# Mutating a minibinder against an Azospirillum discoidin domain-containing protein

The binder covers a patch of strand and loop on a discoidin domain-containing protein from Azospirillum. The patch offers an aromatic ring, several aliphatic side chains and a scattering of small polar groups.

Target sequence: MLGFDEMMMGASMTTDAQYWRLFFSGAPYEGASGYVELFEVEFFTTADASGANENSSIYAITASSAYSGFPASNAIDGNTSTTWSTADNSASNSWIAVDFNTLIGSPTRTIRAVAIYPKTTRISPTTYLEASTDNATWLRVATLSPASTQVRQVFTNLQ

Starting binder, 94 residues: MSEKEENILFVLGKTAENLEKDAEKLGLKLKIEEKEEEPYEIIIEFDEMPEEEALEKFIKVAKEWMKKMKKLNKDFAGSIIVKIAGKVYEKLSQ

The two are predicted to dock like this:
Amino acid sequence: MLGFDEMMMGASMTTDAQYWRLFFSGAPYEGASGYVELFEVEFFTTADASGANENSSIYAITASSAYSGFPASNAIDGNTSTTWSTADNSASNSWIAVDFNTLIGSPTRTIRAVAIYPKTTRISPTTYLEASTDNATWLRVATLSPASTQVRQVFTNLQ
Amino acid sequence: MSEKEENILFVLGKTAENLEKDAEKLGLKLKIEEKEEEPYEIIIEFDEMPEEEALEKFIKVAKEWMKKMKKLNKDFAGSIIVKIAGKVYEKLSQ
């Protein structure tokens, strides 16, 4: 039964990976000469972003660029008075990536929701949640549509 | 502080936290300190000689964390120092 088997095998599979990133596709709302700038990014294994985020389990965080004094680690420090910002002329197709590495316990997460707290117009209207096993080749897990507003925006049921 | 220094200090802090968790899972009681300037150090102190098998496993784990730190930052020139009763027992560098 081709149609029945295809229906049963069409169920979505979730991605579990060590590396996760937000990829800010194209330019931010303020234009290519502007910045991506975030007060906070949160990663959740729950689909509704309930409970604690996974940020305390992040071993390393990197970004495509960072403005001096605005490092990537500011986006996960739990302090909404600090930001990560891309460097000058570096906002287009920028990214921020995390590594859940550990020696005891699982080094991978099934990320199902994220929260993004951008500064004003300093976010890309098309943002991808991506996963990787090697921090080099990335699988697109979800497409996000952040608004150009300075509020914590929660994206649920991403997988 | 430079972006490079910020990244190193973040990884240094997370490595120290994970070593504390690893020690707890091995039944080890220790104190841990970080030297946050070059040459960077994670200083692990046991008040007395721990159980031999647990200490051996812990040093093996610490060697793996040392490798991970250096892999993430090629310019990292630091070490993990294990002290027992105030004396250096082992110094891990790569």

The binder's first helix runs from the target's Ala66 and Pro71, past Tyr59, to Ile104. Its second helix meets Tyr59 and the target loop from Asn101 to Leu103.

All structures and changes in binding here come from computation, with nothing measured. Each variant is built on and compared with the baseline, the best design up to that point. Mutations always refer to the binder.

## F10K/M69Y

F10K/M69Y scores far below the baseline, and no reliable complex is predicted. The binder's Phe10 normally lies against the target's Tyr59, Ala60, Ile61, Ser73 and Ile76, while Met69 only grazes Tyr59. A charged lysine probably suits that largely nonpolar site poorly, though the bulky tyrosine at 69 could also be responsible.

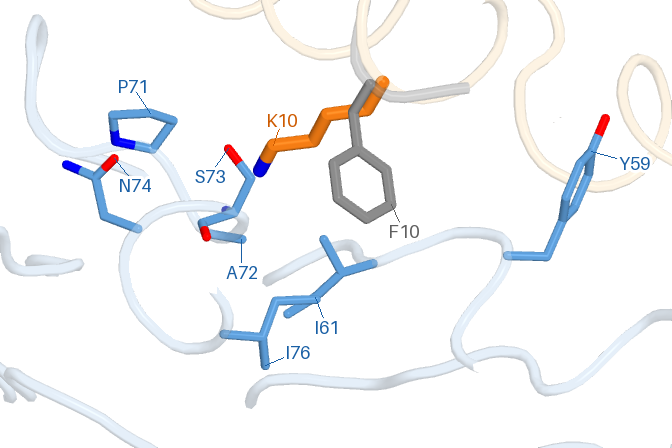
F10K laid onto the earlier design's pose near the target's Tyr59, Ile61 and Ile76, with the old side chain gray, the new one orange and target residues blue. In every panel, a dashed line is a polar contact in that particular model; the text follows the consensus of the predictions, so the two can differ.

## E6N/F10M

This pair also lands far below the baseline, with no dependable binding mode. The binder's Glu6 had rested against the target's Pro71, and asparagine has less reach. Methionine keeps position 10 hydrophobic but replaces a rigid ring with a flexible chain. Either change could explain the loss.

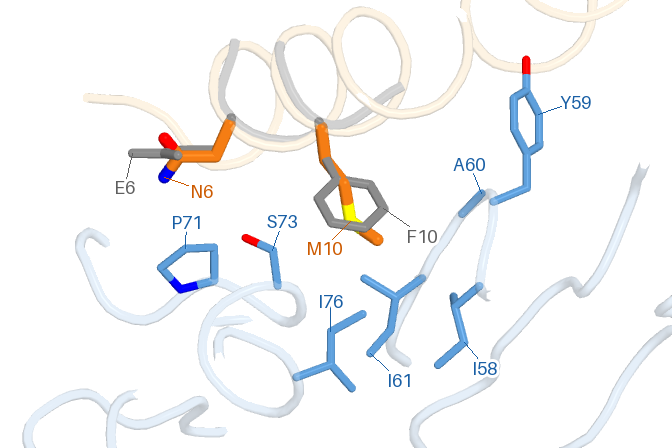
F10M and E6N with the target's Tyr59, Ile61, Pro71 and Ile76.

## K14Q

On its own, K14Q drops the score far below the baseline and leaves the binder's placement uncertain. Lys14 lies along the target's Tyr59 and donates a hydrogen bond to the backbone of Ser56. Glutamine can donate too, but it is shorter and neutral, which suggests that lysine's reach or charge matters here.

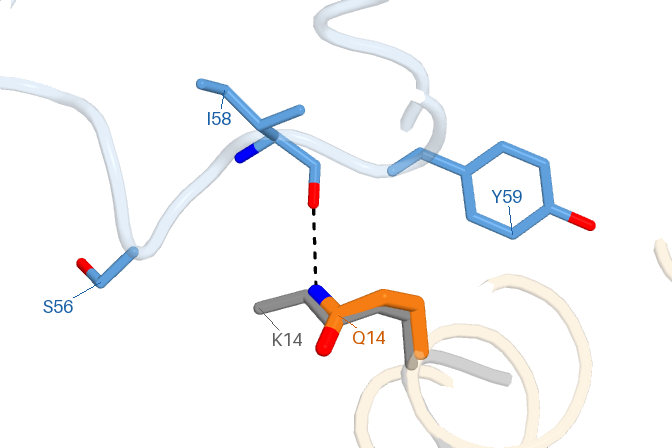
K14Q beside the target's Ser56, Ile58 and Tyr59.

## E3D/F10I

E3D/F10I scores far below the baseline and yields no trustworthy complex. Aspartate shortens the side chain that touched the target's Ala66. Isoleucine is hydrophobic, but its branched shape may not cover the area that Phe10 spans between the target's Tyr59 and Ile76. The two effects cannot be separated.

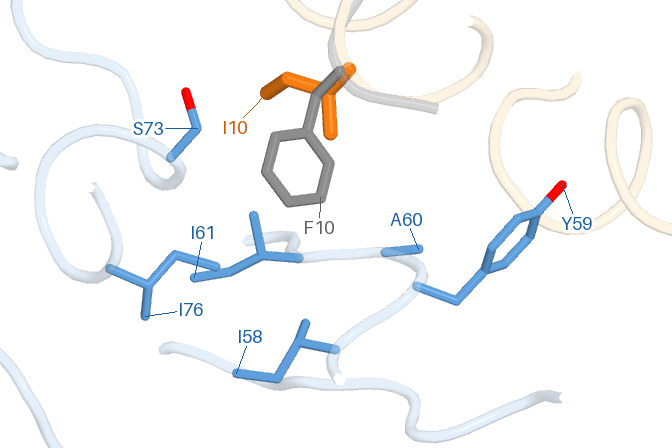
F10I laid onto the earlier design's pose, among the target's Tyr59, Ile61, Ser73 and Ile76.

## T15L

With T15L, the design falls far below the baseline and has no convincing docked arrangement. The binder's Thr15 forms a hydrogen bond with the target's Tyr59. Leucine removes the hydroxyl and adds bulk, so it probably costs that bond and may crowd the ring as well.

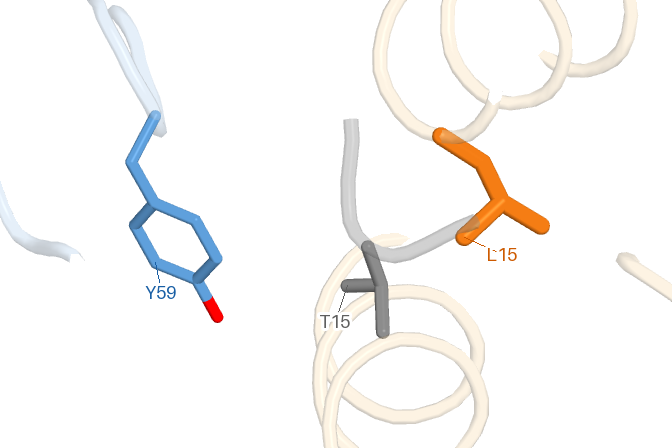
T15L next to the target's Tyr59.

## K14E

K14E comes in far below the baseline, again without a reliable complex. Glutamate reverses the charge and cannot donate the hydrogen bond that Lys14 gives to the target's Ser56 backbone. Since neutral glutamine also fares badly, losing lysine's features seems explanation enough, without invoking repulsion.

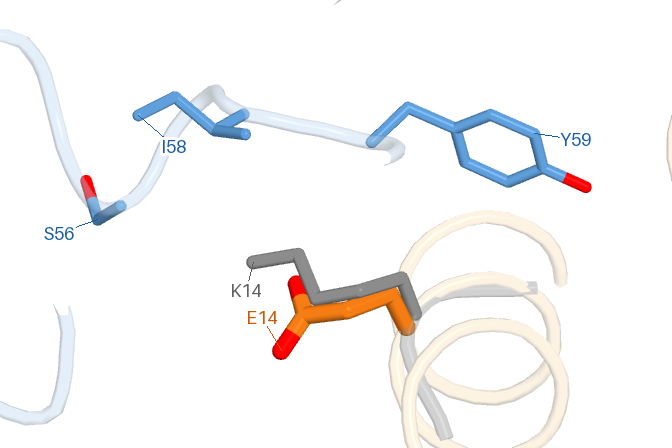
K14E laid onto the earlier design's pose, near the target's Ser56, Ile58 and Tyr59.

## F10W/K14A

The score for F10W/K14A is far below the baseline, and the binding mode is unresolved. Tryptophan may be too large for Phe10's place against the target's Ile61 and Ile76. But alanine also strips away the side chain that reached Ser56 and Tyr59, so this says little about tryptophan itself.

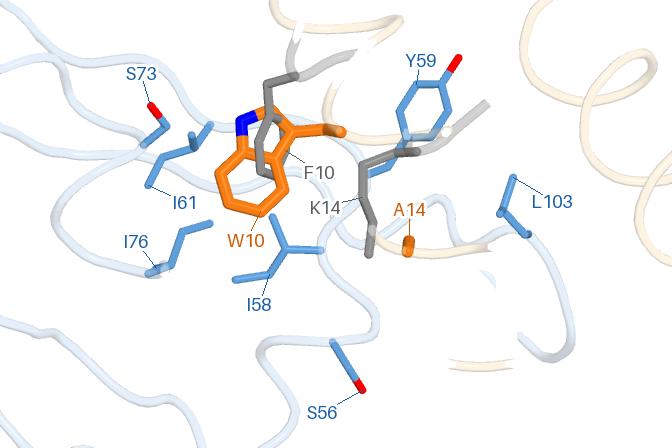
F10W and K14A with the target's Ser56, Tyr59, Ile61 and Ile76.

## D22W

D22W scores about level with the baseline and is not kept. Tryptophan touches the target's Ile104, just as aspartate does. Elsewhere, the binder's Asn18 gains a hydrogen bond to Thr102, and its Val61 meets Leu103 while Glu64 and Lys68 lose that contact. The larger ring appears to rearrange this edge of the interface without a net benefit.

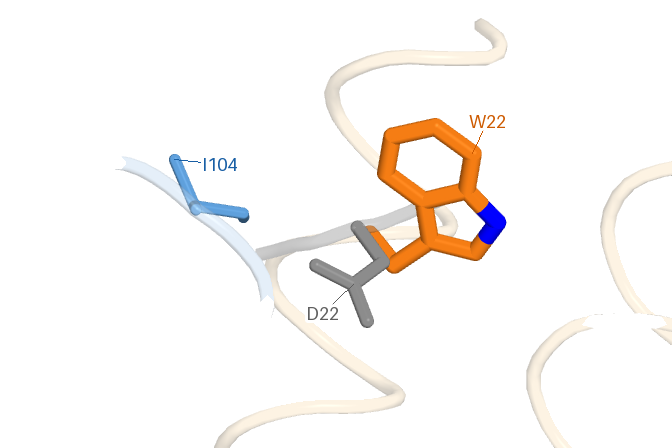
D22W beside the target's Ile104.

## K14L/W65L

Together these mutations score far below the baseline, with no credible complex. Leucine at 14 cannot hydrogen-bond to the target's Ser56. Leucine at 65 offers much less surface than the tryptophan that spanned the target's Tyr59, Thr102 and Leu103. Both helices give up a partner for Tyr59 at once, so the blame cannot be divided.

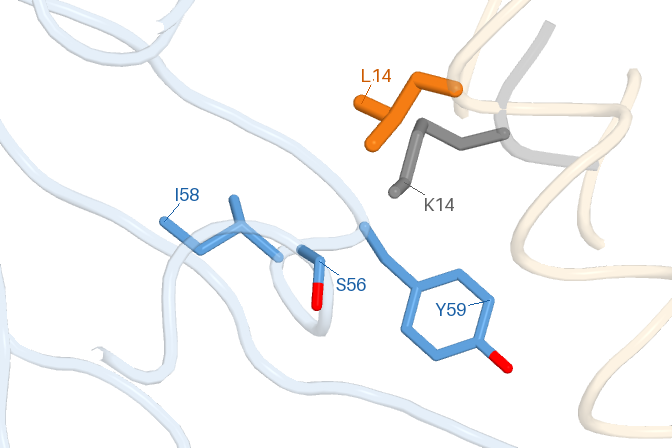
K14L near the target's Ser56, Ile58 and Tyr59.

## V11Y/D22F

V11Y/D22F ends up far below the baseline, and the binder finds no well-defined position. Val11 sits against the target's Tyr59 and Ala60, where tyrosine may not fit. Position 22, by the target's Ile104, has already tolerated tryptophan, so V11Y is the likelier cause, though it is not tested alone.

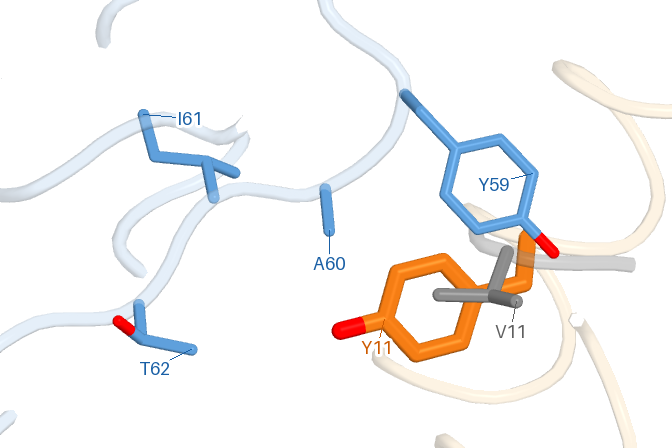
V11Y with the target's Tyr59, Ala60, Ile61 and Thr62.

## M69I/L72V

M69I/L72V scores far above the baseline and replaces it. Ile69 only brushes the target's Tyr59, as methionine did. Val72 keeps leucine's contact with Tyr59 and adds Ala60, while the binder's Glu3 gains a hydrogen bond to the backbone of Ala66.

Compact, branched side chains may let the helices settle more closely onto the target. The contact changes are modest for so large a predicted gain, however, and neither mutation can take the credit alone.

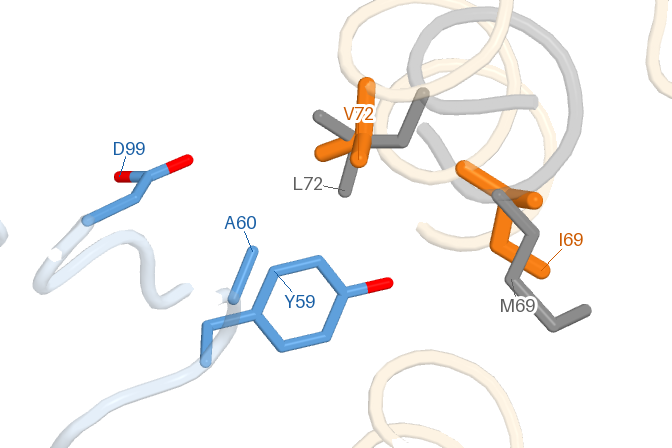
L72V and M69I near the target's Tyr59, Ala60 and Asp99.

## E3Y/N7L

This variant scores below the new baseline. Glu3 touches the target's Ser65 and Ala66 and hydrogen-bonds to the Ala66 backbone. Tyrosine still touches Ala66, but loses Ser65 and bonds to the Ala63 backbone instead. Leu7 makes firmer contact with the target's Thr62 than asparagine did. These exchanges do not clearly explain the decline.

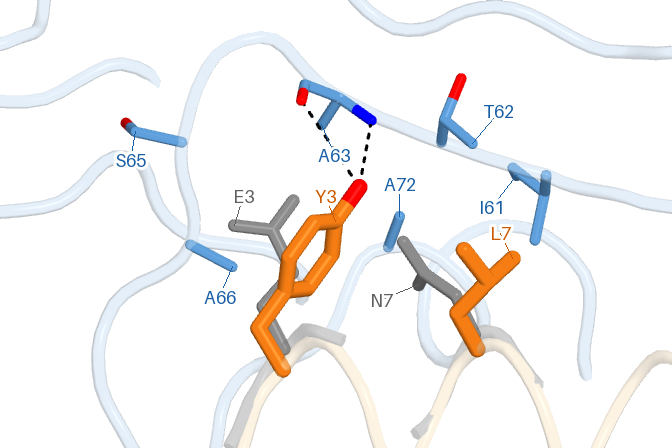
E3Y and N7L with the target's Thr62, Ala63, Ser65 and Ala66.

## N7Q/N18L

N7Q/N18L roughly ties with the baseline, which stays in place. Gln7, like asparagine, only skims the target's Ile61 and Thr62. Leu18 turns a marginal contact with Tyr59 into a real one, but the binder's Glu3 loses its hydrogen bond to Ala66. The changes may offset each other, or both may be minor.

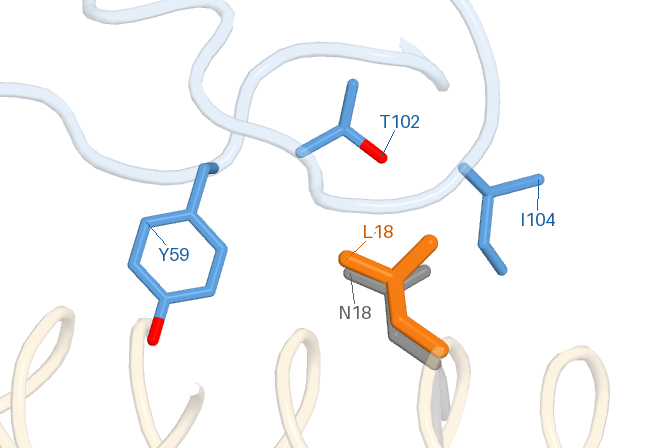
N18L near the target's Tyr59, Thr102 and Ile104.

## W65R

W65R sends the score far below the baseline, and no reliable complex remains. The binder's Trp65 bridges the target's Tyr59, Thr102 and Leu103. Arginine is also large, but it is flexible and charged. The broad, mostly nonpolar indole ring is probably what this site needs, consistent with the earlier variant carrying leucine here.

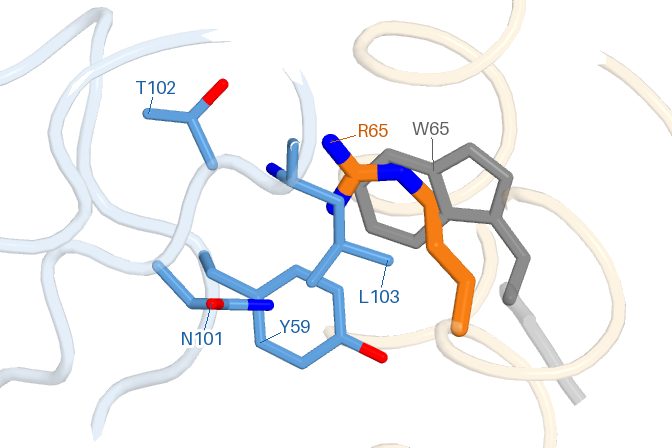
W65R with the target's Tyr59, Asn101, Thr102 and Leu103.

## E3W/K68L

E3W/K68L scores above the baseline and is carried forward. Trp3 keeps contact with the target's Ala66 but loses Ser65 and the backbone hydrogen bond. Leu68 gives up lysine's hydrogen bond to Asn101 and its contact with Leu103, and lies against Tyr59, Asn101 and Thr102.

The binder's Asn18 and Trp65 now reach the target's Ile104, while Glu64 leaves Leu103 and Val72 leaves Ala60. Better nonpolar packing around Tyr59 is a plausible explanation, but this pair alone cannot show which mutation helps.

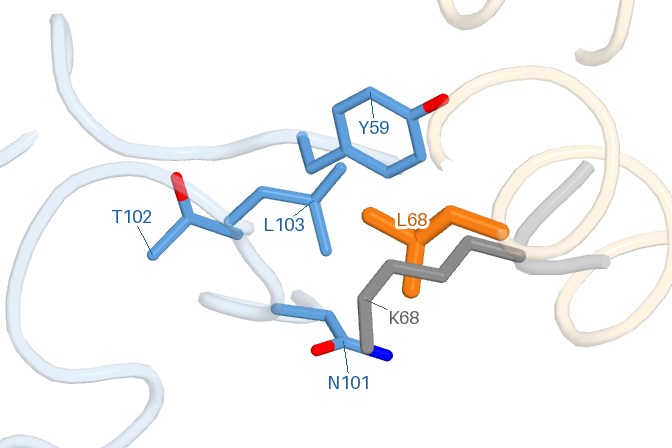
K68L among the target's Tyr59, Asn101, Thr102 and Leu103.

## N18D/W65L

Against the updated baseline, N18D/W65L scores far below and gives no dependable binding mode. Aspartate puts a charge where Asn18 met the target's Ile104. Leucine shrinks a side chain that now spans Tyr59, Thr102, Leu103 and Ile104. Losing Trp65 fits the earlier results, although Asp18 may contribute.

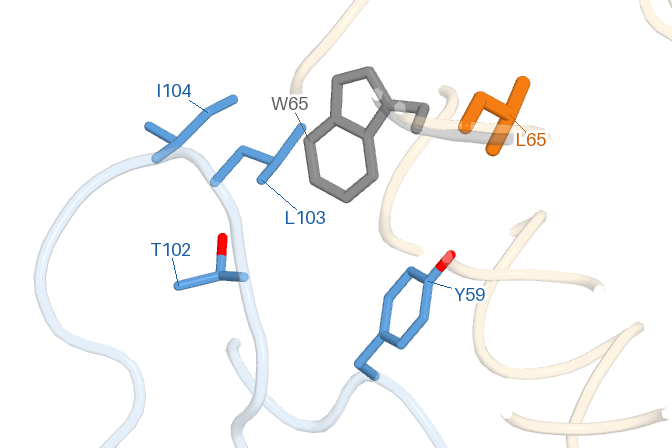
W65L laid onto the earlier design's pose, beside the target's Tyr59, Thr102, Leu103 and Ile104.

## L68K

Reverting with L68K puts the design far below the baseline, though a complex is still predicted. Lysine still touches the target's Tyr59, regains the Asn101 hydrogen bond and trades Thr102 for Leu103. The binder's Glu64 and Val72 recover their old contacts, while Asn18 and Trp65 lose Ile104.

This isolates Leu68 as a real contributor to predicted binding. Its nonpolar fit, and the accompanying contacts with Ile104, appear to be worth more than lysine's hydrogen bond.

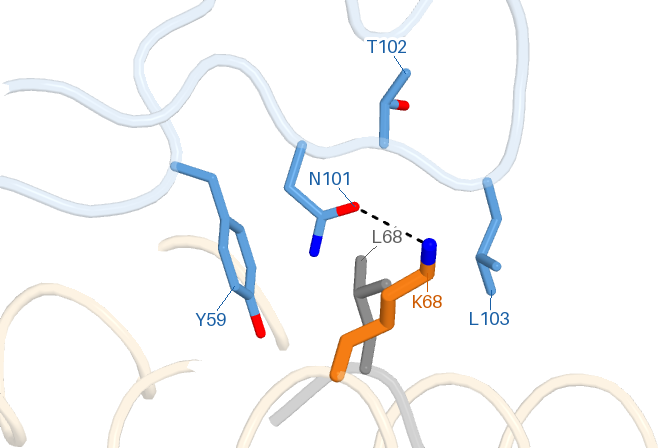
L68K with the target's Tyr59, Asn101, Thr102 and Leu103.

## W3E

The reversion W3E scores above the baseline and is kept. Tryptophan touches only the target's Ala66, whereas glutamate touches Ser65 too, although its earlier backbone hydrogen bond does not return. A charged, flexible side chain may suit this small loop better than a bulky ring. The gain from E3W/K68L therefore seems to have come from Leu68, in spite of Trp3.

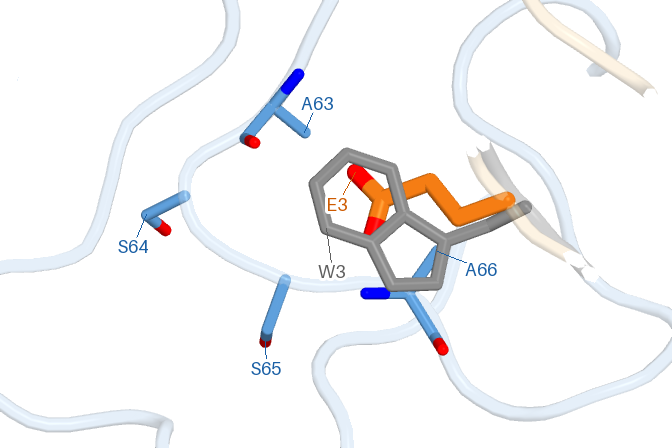
W3E near the target's Ala63, Ser64, Ser65 and Ala66.

## What this target wants from a binder

The best design overall carries K68L/M69I/L72V, all on the second helix. It scores far above the starting binder, and its interface is predicted with confidence.

Final sequence: MSEKEENILFVLGKTAENLEKDAEKLGLKLKIEEKEEEPYEIIIEFDEMPEEEALEKFIKVAKEWMKLIKKVNKDFAGSIIVKIAGKVYEKLSQ

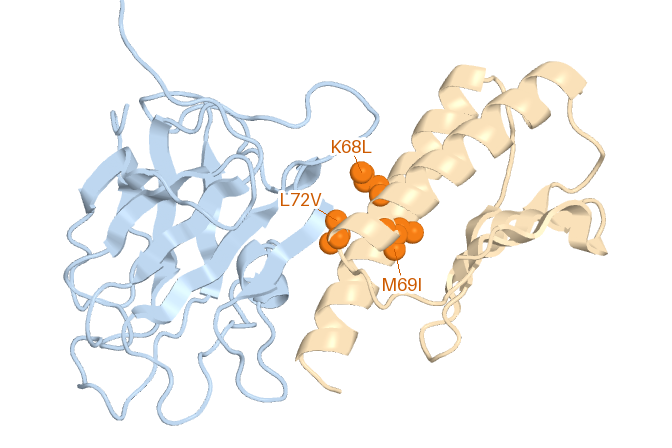
The whole final complex, with the target pale blue, the binder pale orange and side chains that differ from the start as orange spheres.

The predictions favor surrounding the target's Tyr59 from both helices. On the first, keep Lys14, which lies along the ring and reaches the Ser56 backbone, and Thr15, which hydrogen-bonds to the tyrosine. Phe10 covers the nonpolar patch around the target's Ile61 and Ile76, with the small Val11 beside it. Both look worth keeping, though each is changed only alongside another mutation.

On the second helix, the predictions favor hydrophobic side chains of particular sizes. The broad Trp65 links the target's Tyr59 to the loop from Thr102 to Ile104, and Leu68 fits between Tyr59 and Asn101. The compact Ile69 and Val72 are supported as a pair.

At the edges, glutamate is preferred to tryptophan at binder position 3, and extra hydrophobic bulk at 18 or 22 brings no evident gain. The predictions argue against glutamine or glutamate at 14, leucine at 15, and positive charge at 65 or 68.